Client: An arginine stands out at my site on transcription elongation factor GreA, because it sits on a helix while its neighbours lie mostly in loops.

The target is: MSDRIYLTRDGYNRLKEELHLLMTETRKEVLEKIAEARSHGDLSENAEYDAAREEQSQLEAKIGEIENKLASATILDPKQIKTDRVYILTSVKLRNLDAEDEIIEYTLVSSEEADSDLGKISVRSPVGRSLIGKSVGDKVTISVPKGELHYEILDIFVK

My starting minibinder is: SEEQERRDEYEIDIIAHIYIEDIKAAEGPEAARAIRQEAIDFAVDNFGFDEAMTERVIERLLQ

Predicted complex (target, then binder):
Amino acid sequence: MSDRIYLTRDGYNRLKEELHLLMTETRKEVLEKIAEARSHGDLSENAEYDAAREEQSQLEAKIGEIENKLASATILDPKQIKTDRVYILTSVKLRNLDAEDEIIEYTLVSSEEADSDLGKISVRSPVGRSLIGKSVGDKVTISVPKGELHYEILDIFVK
Amino acid sequence: SEEQERRDEYEIDIIAHIYIEDIKAAEGPEAARAIRQEAIDFAVDNFGFDEAMTERVIERLLQ
């Protein structure tokens, strides 16, 4: 099964660094918390121990998740990304046809790199799906609670 | 050409990236089939794929 994710070089490196910290420093800290909680008399209703074990479970789940992402990652070279259509890791400039002079910019990424504060939207989101494959001059419709907004693609580029 | 084939594979990979998790999460074969049909429609609507290319998308989604 080809279960690929697409990352920038920086995104891949950030995941590797996060994994390293989780597997070394964070895991050590959690194990120390468990040992400390047990040393306090090892009571059957030890809330400190229970909290530390829950933290351990969440940590190991996070480690596994990142390991799977790194195993499935394809690193895209920006120089090889074409901009005649909207593809993953392209940026698009949009004009809002329903609001005077509003211009917005999105960068299309895999879900792992989505960040609404930076304008990075997942290609799997409804907005992302509507943009993938489109060209400059195309119009796209985005559903909002009040109805539909209409955008025109002004530019496709790679940052 | 080799360049066109690389582009075709890239576009197939993007489509699979968008739909494969939805297919894996589908409850039963009818739901999975419906999502694969969505992927076919997407391939045609957004990339202009013909029948041969949509068959390649289906093969990728069944792996």

Consultant: That is the target's Arg129, which forms a salt bridge with Asp22 on the binder's first helix. All structures here, and all verdicts on whether an edit strengthens, weakens or preserves binding, are computed rather than measured. Each mutant is built on the reference, the best design so far, and compared with it.

Client: Tell me whether H17Q+I20N+F42K leaves the binder better or worse than the starting reference.

Consultant: Far worse, by prediction. The binder's His17 hydrogen-bonds to the backbone of target Arg4 and rests on Ile5 and Tyr6. Its Ile20 only grazes target Asp3, and its Phe42, on the second helix, lies against target Arg129 and Ile132. The mutant has no reliable docked position. Losing two rings may matter, but the edits cannot be separated.

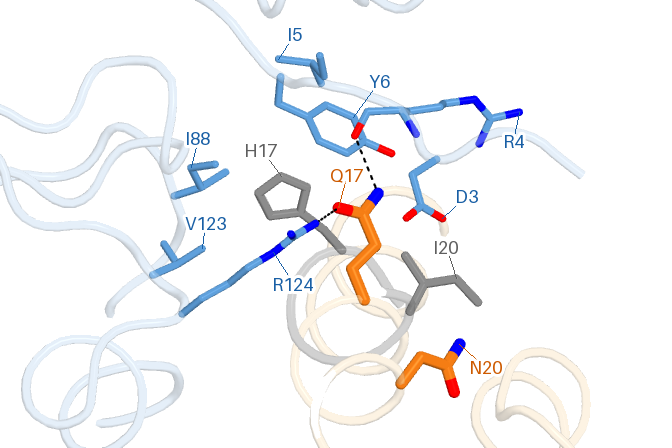
H17Q and I20N near target Asp3, Arg4, Ile5 and Tyr6, with old side chains gray, new ones orange and target residues blue. Dashes in these pictures mark polar contacts in a single prediction; the discussion ignores those that don't recur across predictions.

Client: Is the H17W mutant a poorer binder than the reference?

Consultant: Yes, it is predicted to be much poorer. Tryptophan keeps a ring and a hydrogen-bond donor, yet no convincing complex emerges. The bulkier ring may fit poorly beside target Arg4 and Tyr6 in this particular design, though no new contacts are available to test that.

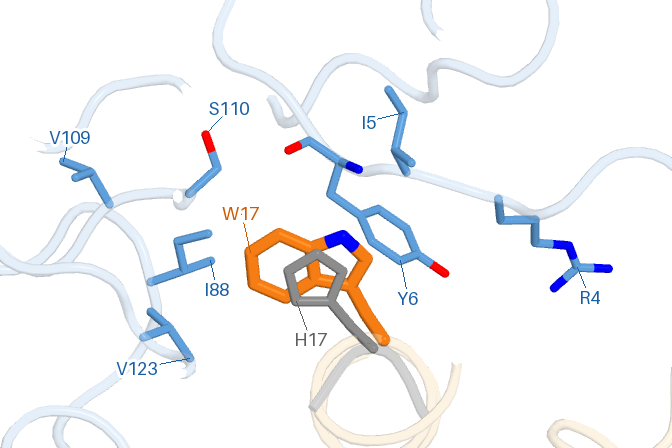
H17W among target Arg4, Ile5, Tyr6 and Val123.

Client: Tell me plainly whether F42K helps or harms.

Consultant: It harms predicted binding severely. Lysine still touches target Ile132 and hydrogen-bonds to the backbones of Arg129 and Ile132, but it gives up the ring's packing on Arg129 and brings a positive charge near the target's Lys134. Repulsion is a plausible cause. The binder's Glu3 and Arg7 also lose their salt bridges to target Lys82 and Asp84.

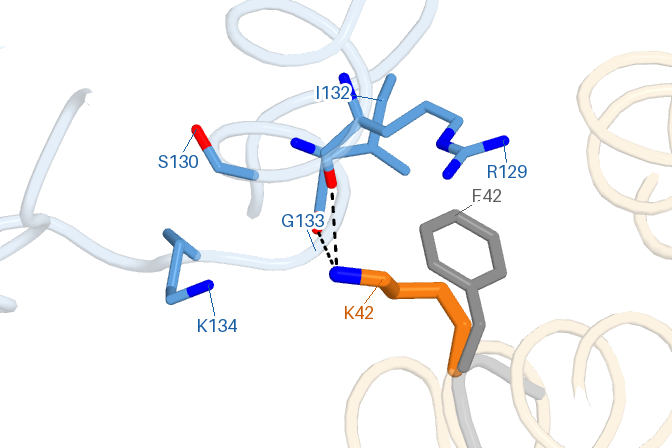
F42K near target Arg129, Ile132 and Lys134, with the old binder laid onto the new pose.

Client: Does binding rise after R7L+N46H?

Consultant: No, the computed binding falls sharply, and the complex becomes uncertain. Leucine cannot reproduce binder Arg7's salt bridge to target Asp84 or its hydrogen bond to Tyr87. Histidine may be an awkward substitute for binder Asn46, whose amide bonds to the backbones of target Arg129 and Ile132. Either edit could be responsible.

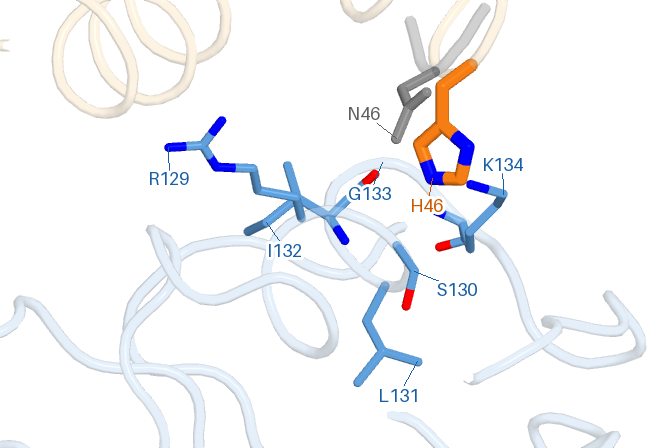
N46H near target Arg129, Ile132 and Gly133, with the mutant laid onto the earlier design's pose.

Client: Is Y10F tolerated without loss of affinity?

Consultant: Yes, and predicted affinity even improves. The ring, on the binder's first helix, keeps its contacts with target Leu76, Tyr87 and Ile88 and now reaches Ile81. The tyrosine hydroxyl had no hydrogen bond to the target, so removing it probably suits this greasy patch. The Y10F mutant becomes the reference.

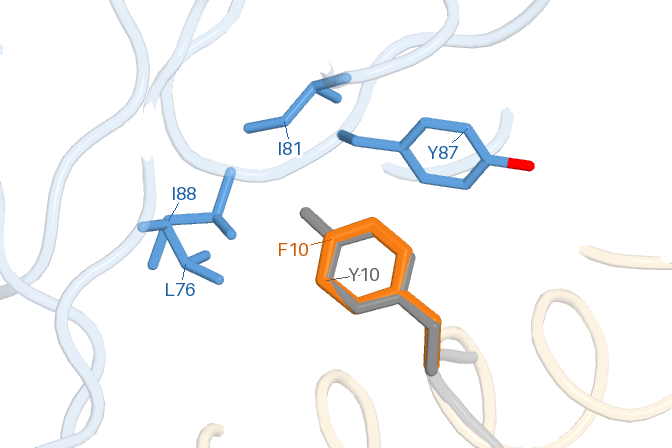
Y10F beside target Leu76, Ile81, Tyr87 and Ile88.

Client: Does H17W+F42V leave the binder better or worse?

Consultant: Better, in the predictions. The binder's Trp17 keeps histidine's bond to the target's Arg4 backbone and its contact with Tyr6, and spreads onto Arg4, Val123 and Arg124. Binder Val42 merely brushes target Ile132 and Gly133, giving up the packing that phenylalanine had. Both edits join the reference.

Since H17W alone fared badly in the starting design, its value evidently depends on context. A smaller residue at 42 may let the binder settle around the larger ring, but Phe10 is also present now, and F42V is not isolated.

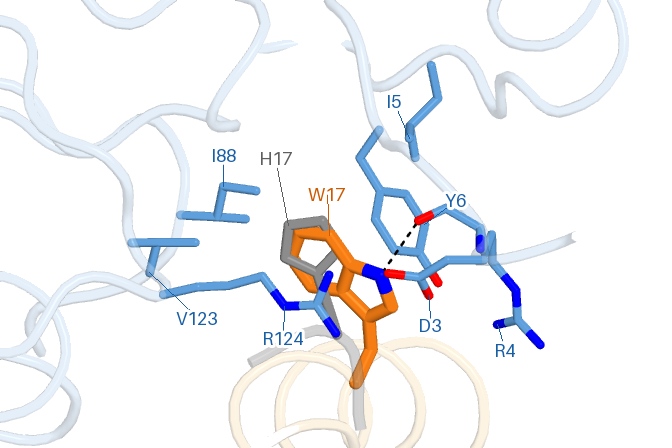
H17W among target Arg4, Tyr6, Val123 and Arg124.

Client: Is the A25M mutant a poorer binder than this reference?

Consultant: Yes, far poorer as modelled. Neither alanine nor methionine at this position on the binder's first helix keeps any lasting contact with the target. Elsewhere, binder Asp13 loses its hydrogen bond to target Tyr6, while binder Arg7 regains its salt bridge to target Asp84. These mixed shifts do not explain so large a drop.

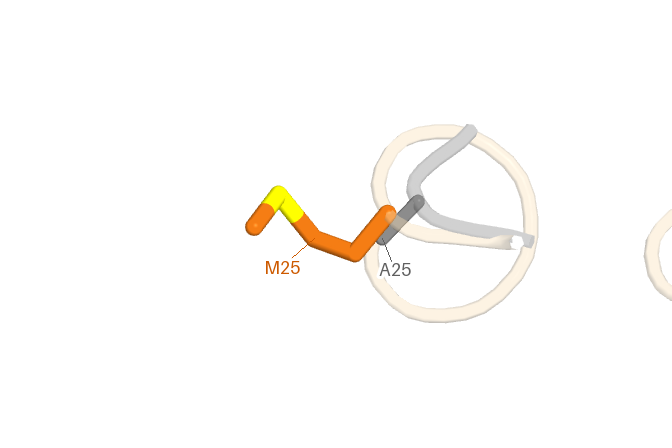
A25M, with the old binder laid onto the new pose and no target residue close enough to draw.

Client: Does F47N+L61E help or harm?

Consultant: It does heavy harm to predicted binding. Phe47, on the binder's second helix, covers target Arg85, Tyr87 and Gly133, whereas asparagine reaches only Arg85. On the third helix, Glu61 turns a glancing contact with target Arg4 into a salt bridge. My inference is that an added charge pair cannot repay the lost aromatic packing, though the edits come together.

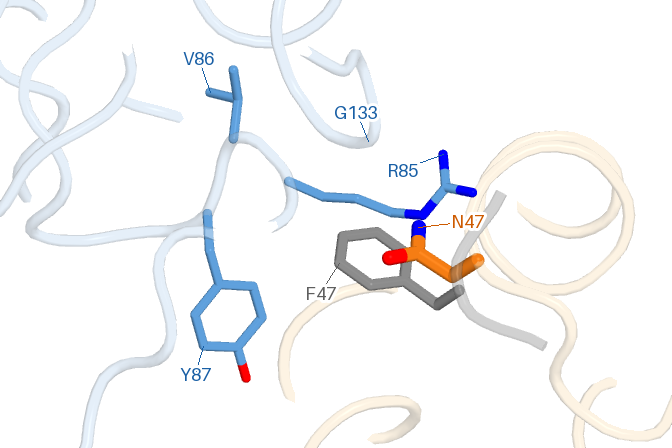
F47N beside target Arg85, Tyr87 and Gly133.

Client: Determine whether binding rises after N46S.

Consultant: No, it is expected to fall steeply. Serine keeps the binder's main-chain hydrogen bond to target Arg85 and still touches Gly133, but asparagine's bond to the Gly133 backbone disappears. Serine is probably too short to make it, although contacts shift elsewhere too.

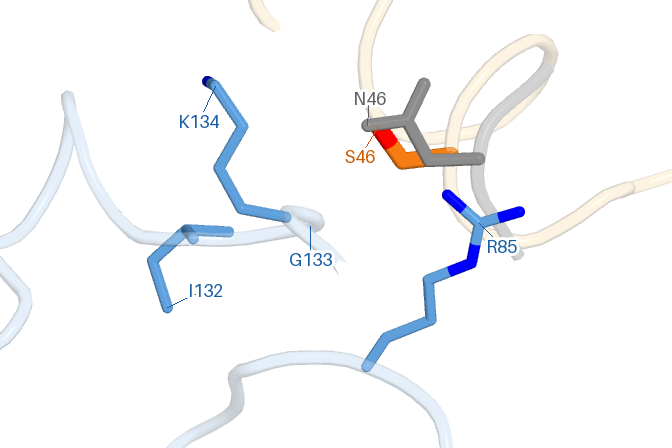
N46S near target Arg85, Ile132 and Gly133.

Client: Is D13E+W17D+N46S tolerated?

Consultant: No, much of the predicted affinity is lost, along with any dependable binding position. The binder's Asp13 pairs with target Arg4 and hydrogen-bonds to Tyr6, and glutamate moves that charge outward. Aspartate at 17 replaces a broad ring with a small acid near the target's Asp3. N46S is already damaging alone, so the other two cannot be judged.

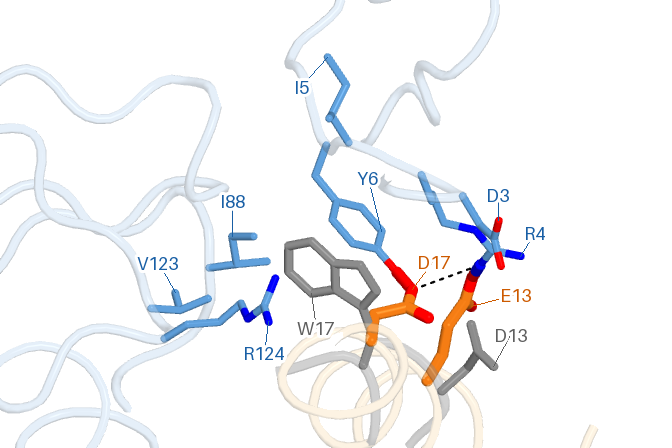
W17D and D13E near target Asp3, Arg4, Tyr6 and Arg124.

Client: Does Y19S leave things better or worse?

Consultant: Much worse, according to the computation, which finds no secure placement for the mutant. The binder's Tyr19 lies against target Arg129. An aromatic face suits arginine's long chain and flat charged tip, and serine offers almost no such surface. The ring may also support the binder's own fold.

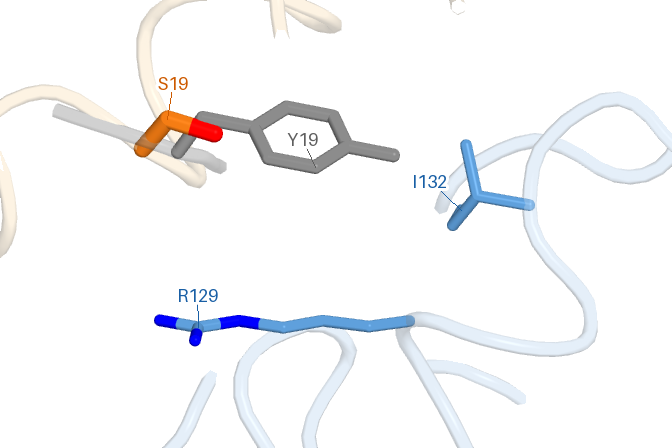
Y19S beside target Arg129 and Ile132.

Client: Is the W17N+A25E+V42Y mutant a poorer binder?

Consultant: Yes, it is predicted to be poorer. The binder's Asn17 preserves the bond to the target's Arg4 backbone but none of tryptophan's packing. Its Tyr42 rests on target Arg129 and bonds to that residue's backbone, while its Glu25 finds no stable partner. Lost surface at 17 seems the likeliest cost, though it is not isolated.

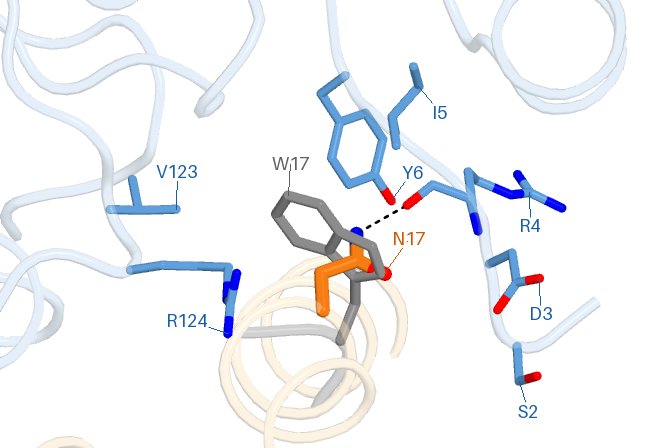
W17N near target Arg4, Tyr6, Val123 and Arg124.

Client: Tell me plainly whether E11N+Y19W+F49L helps or harms.

Consultant: It helps, as modelled. Binder Glu11 bonded to target Tyr87 through its main chain, while Asn11 both hydrogen-bonds to that tyrosine and packs against it. The binder's Trp19 stays on target Arg129 and extends to Ile132. Position 49, in a binder loop, has no consistent target contact either way. Binder Phe10 slips away from target Leu76, but the added packing plausibly outweighs that. No single edit can take the credit, and all three enter the reference.

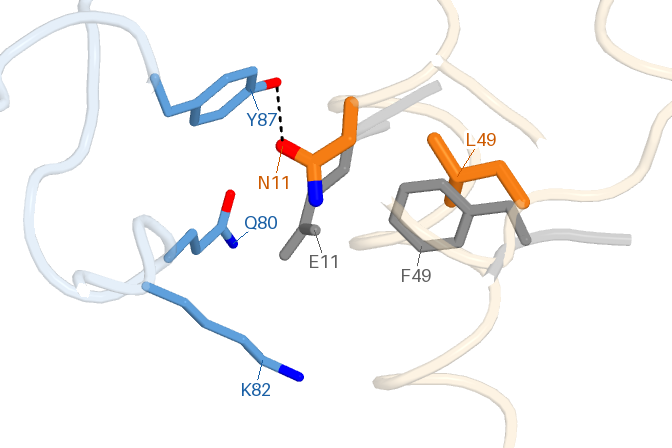
E11N and F49L, with target Gln80, Lys82 and Tyr87.

Client: Does binding rise after F10L+I18H+E21M?

Consultant: No, the prediction shows a large fall and no trustworthy complex. The binder's Phe10 now only skims target Leu76 and Gln80, and replacing its Glu21 removes a like charge near target Asp3. Its Ile18, however, nestles against target Val123, Arg129 and Ile132. A polar histidine in that largely greasy spot is my main suspect, without proof.

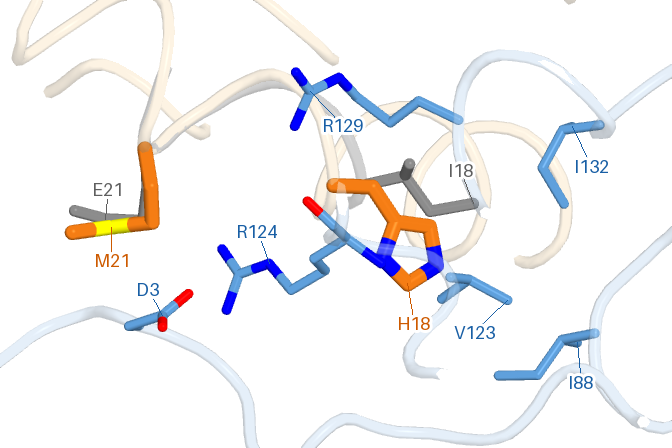
I18H and E21M near target Asp3, Val123, Arg129 and Ile132, with the mutant laid onto the earlier design's pose.

Client: Is I14A+I15E+F47M tolerated without loss of affinity?

Consultant: No, computed affinity drops greatly, and the docking is again unresolved. The binder's Ile14, Ile15 and Phe47 all press on target Tyr87, with Ile14 also reaching Tyr6 and Ile88. The edits shrink one, charge another and take the ring from the third, which probably dismantles a shared hydrophobic cluster.

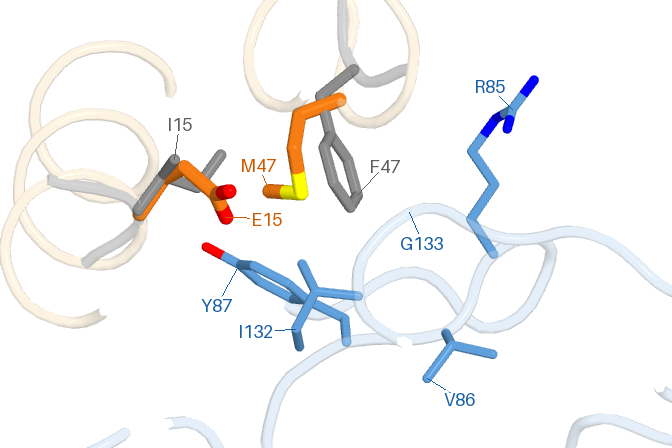
F47M and I15E near target Arg85, Tyr87 and Ile132, with the mutant laid onto the earlier design's pose.

Client: On the present reference, does A25M leave binding better or worse?

Consultant: Neither; predicted binding looks about equal, so the reference stays. Binder position 25 again has no settled target contact. The binder's Phe10 picks up target Thr74 and Leu76, while its Ile15 leaves Tyr87. The earlier penalty for this edit is therefore no general rule against methionine here.

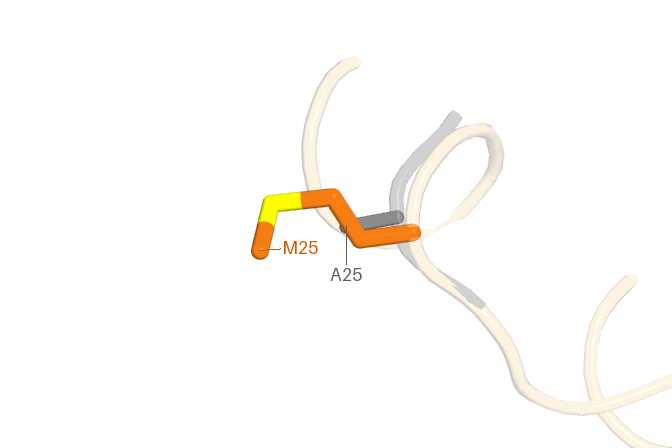
A25M, with no target residue near enough to be drawn.

Client: Which design comes out best overall?

Consultant: The one carrying Y10F+E11N+H17W+Y19W+F42V+F49L. It is predicted to bind far better than the start, with a confidently modelled interface.

Its sequence is: SEEQERRDEFNIDIIAWIWIEDIKAAEGPEAARAIRQEAIDVAVDNFGLDEAMTERVIERLLQ

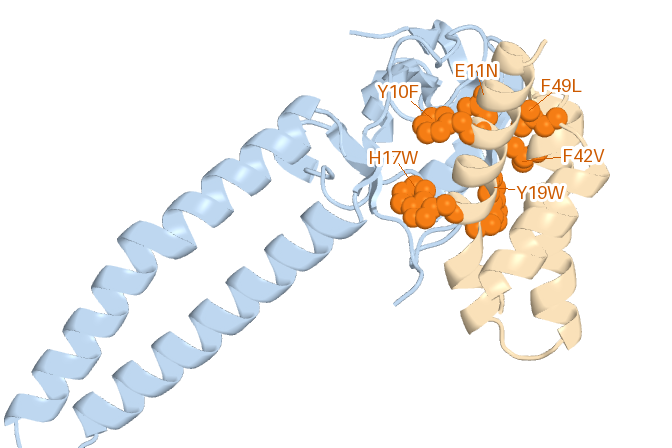
The final complex, with the target pale blue, the binder pale orange and side chains that differ from the start as orange spheres.

Client: What does this target want from a binder?

Consultant: The predictions favor broad hydrophobic packing edged with hydrogen bonds. Around target Tyr87, they favor the binder's Ile14, Ile15 and Phe47, with Asn11 as a polar partner and phenylalanine over tyrosine at 10. At target Arg129 and Ile132, they favor a greasy residue at binder position 18 and a large aromatic at 19, with Asp22 supplying a salt bridge. Binder Trp17 spans target Arg4, Tyr6, Val123 and Arg124, though it is favored only in designs that also carry Phe10 and Val42. Asparagine is preferred at binder position 46, beside target Gly133.

The clearest things to avoid in the binder are lysine at 42, near the target's Lys134, and serine at 19 or 46. Less certainly, because the evidence comes from combined edits, the predictions also discourage small or polar replacements at 14, 15, 17, 18 and 47.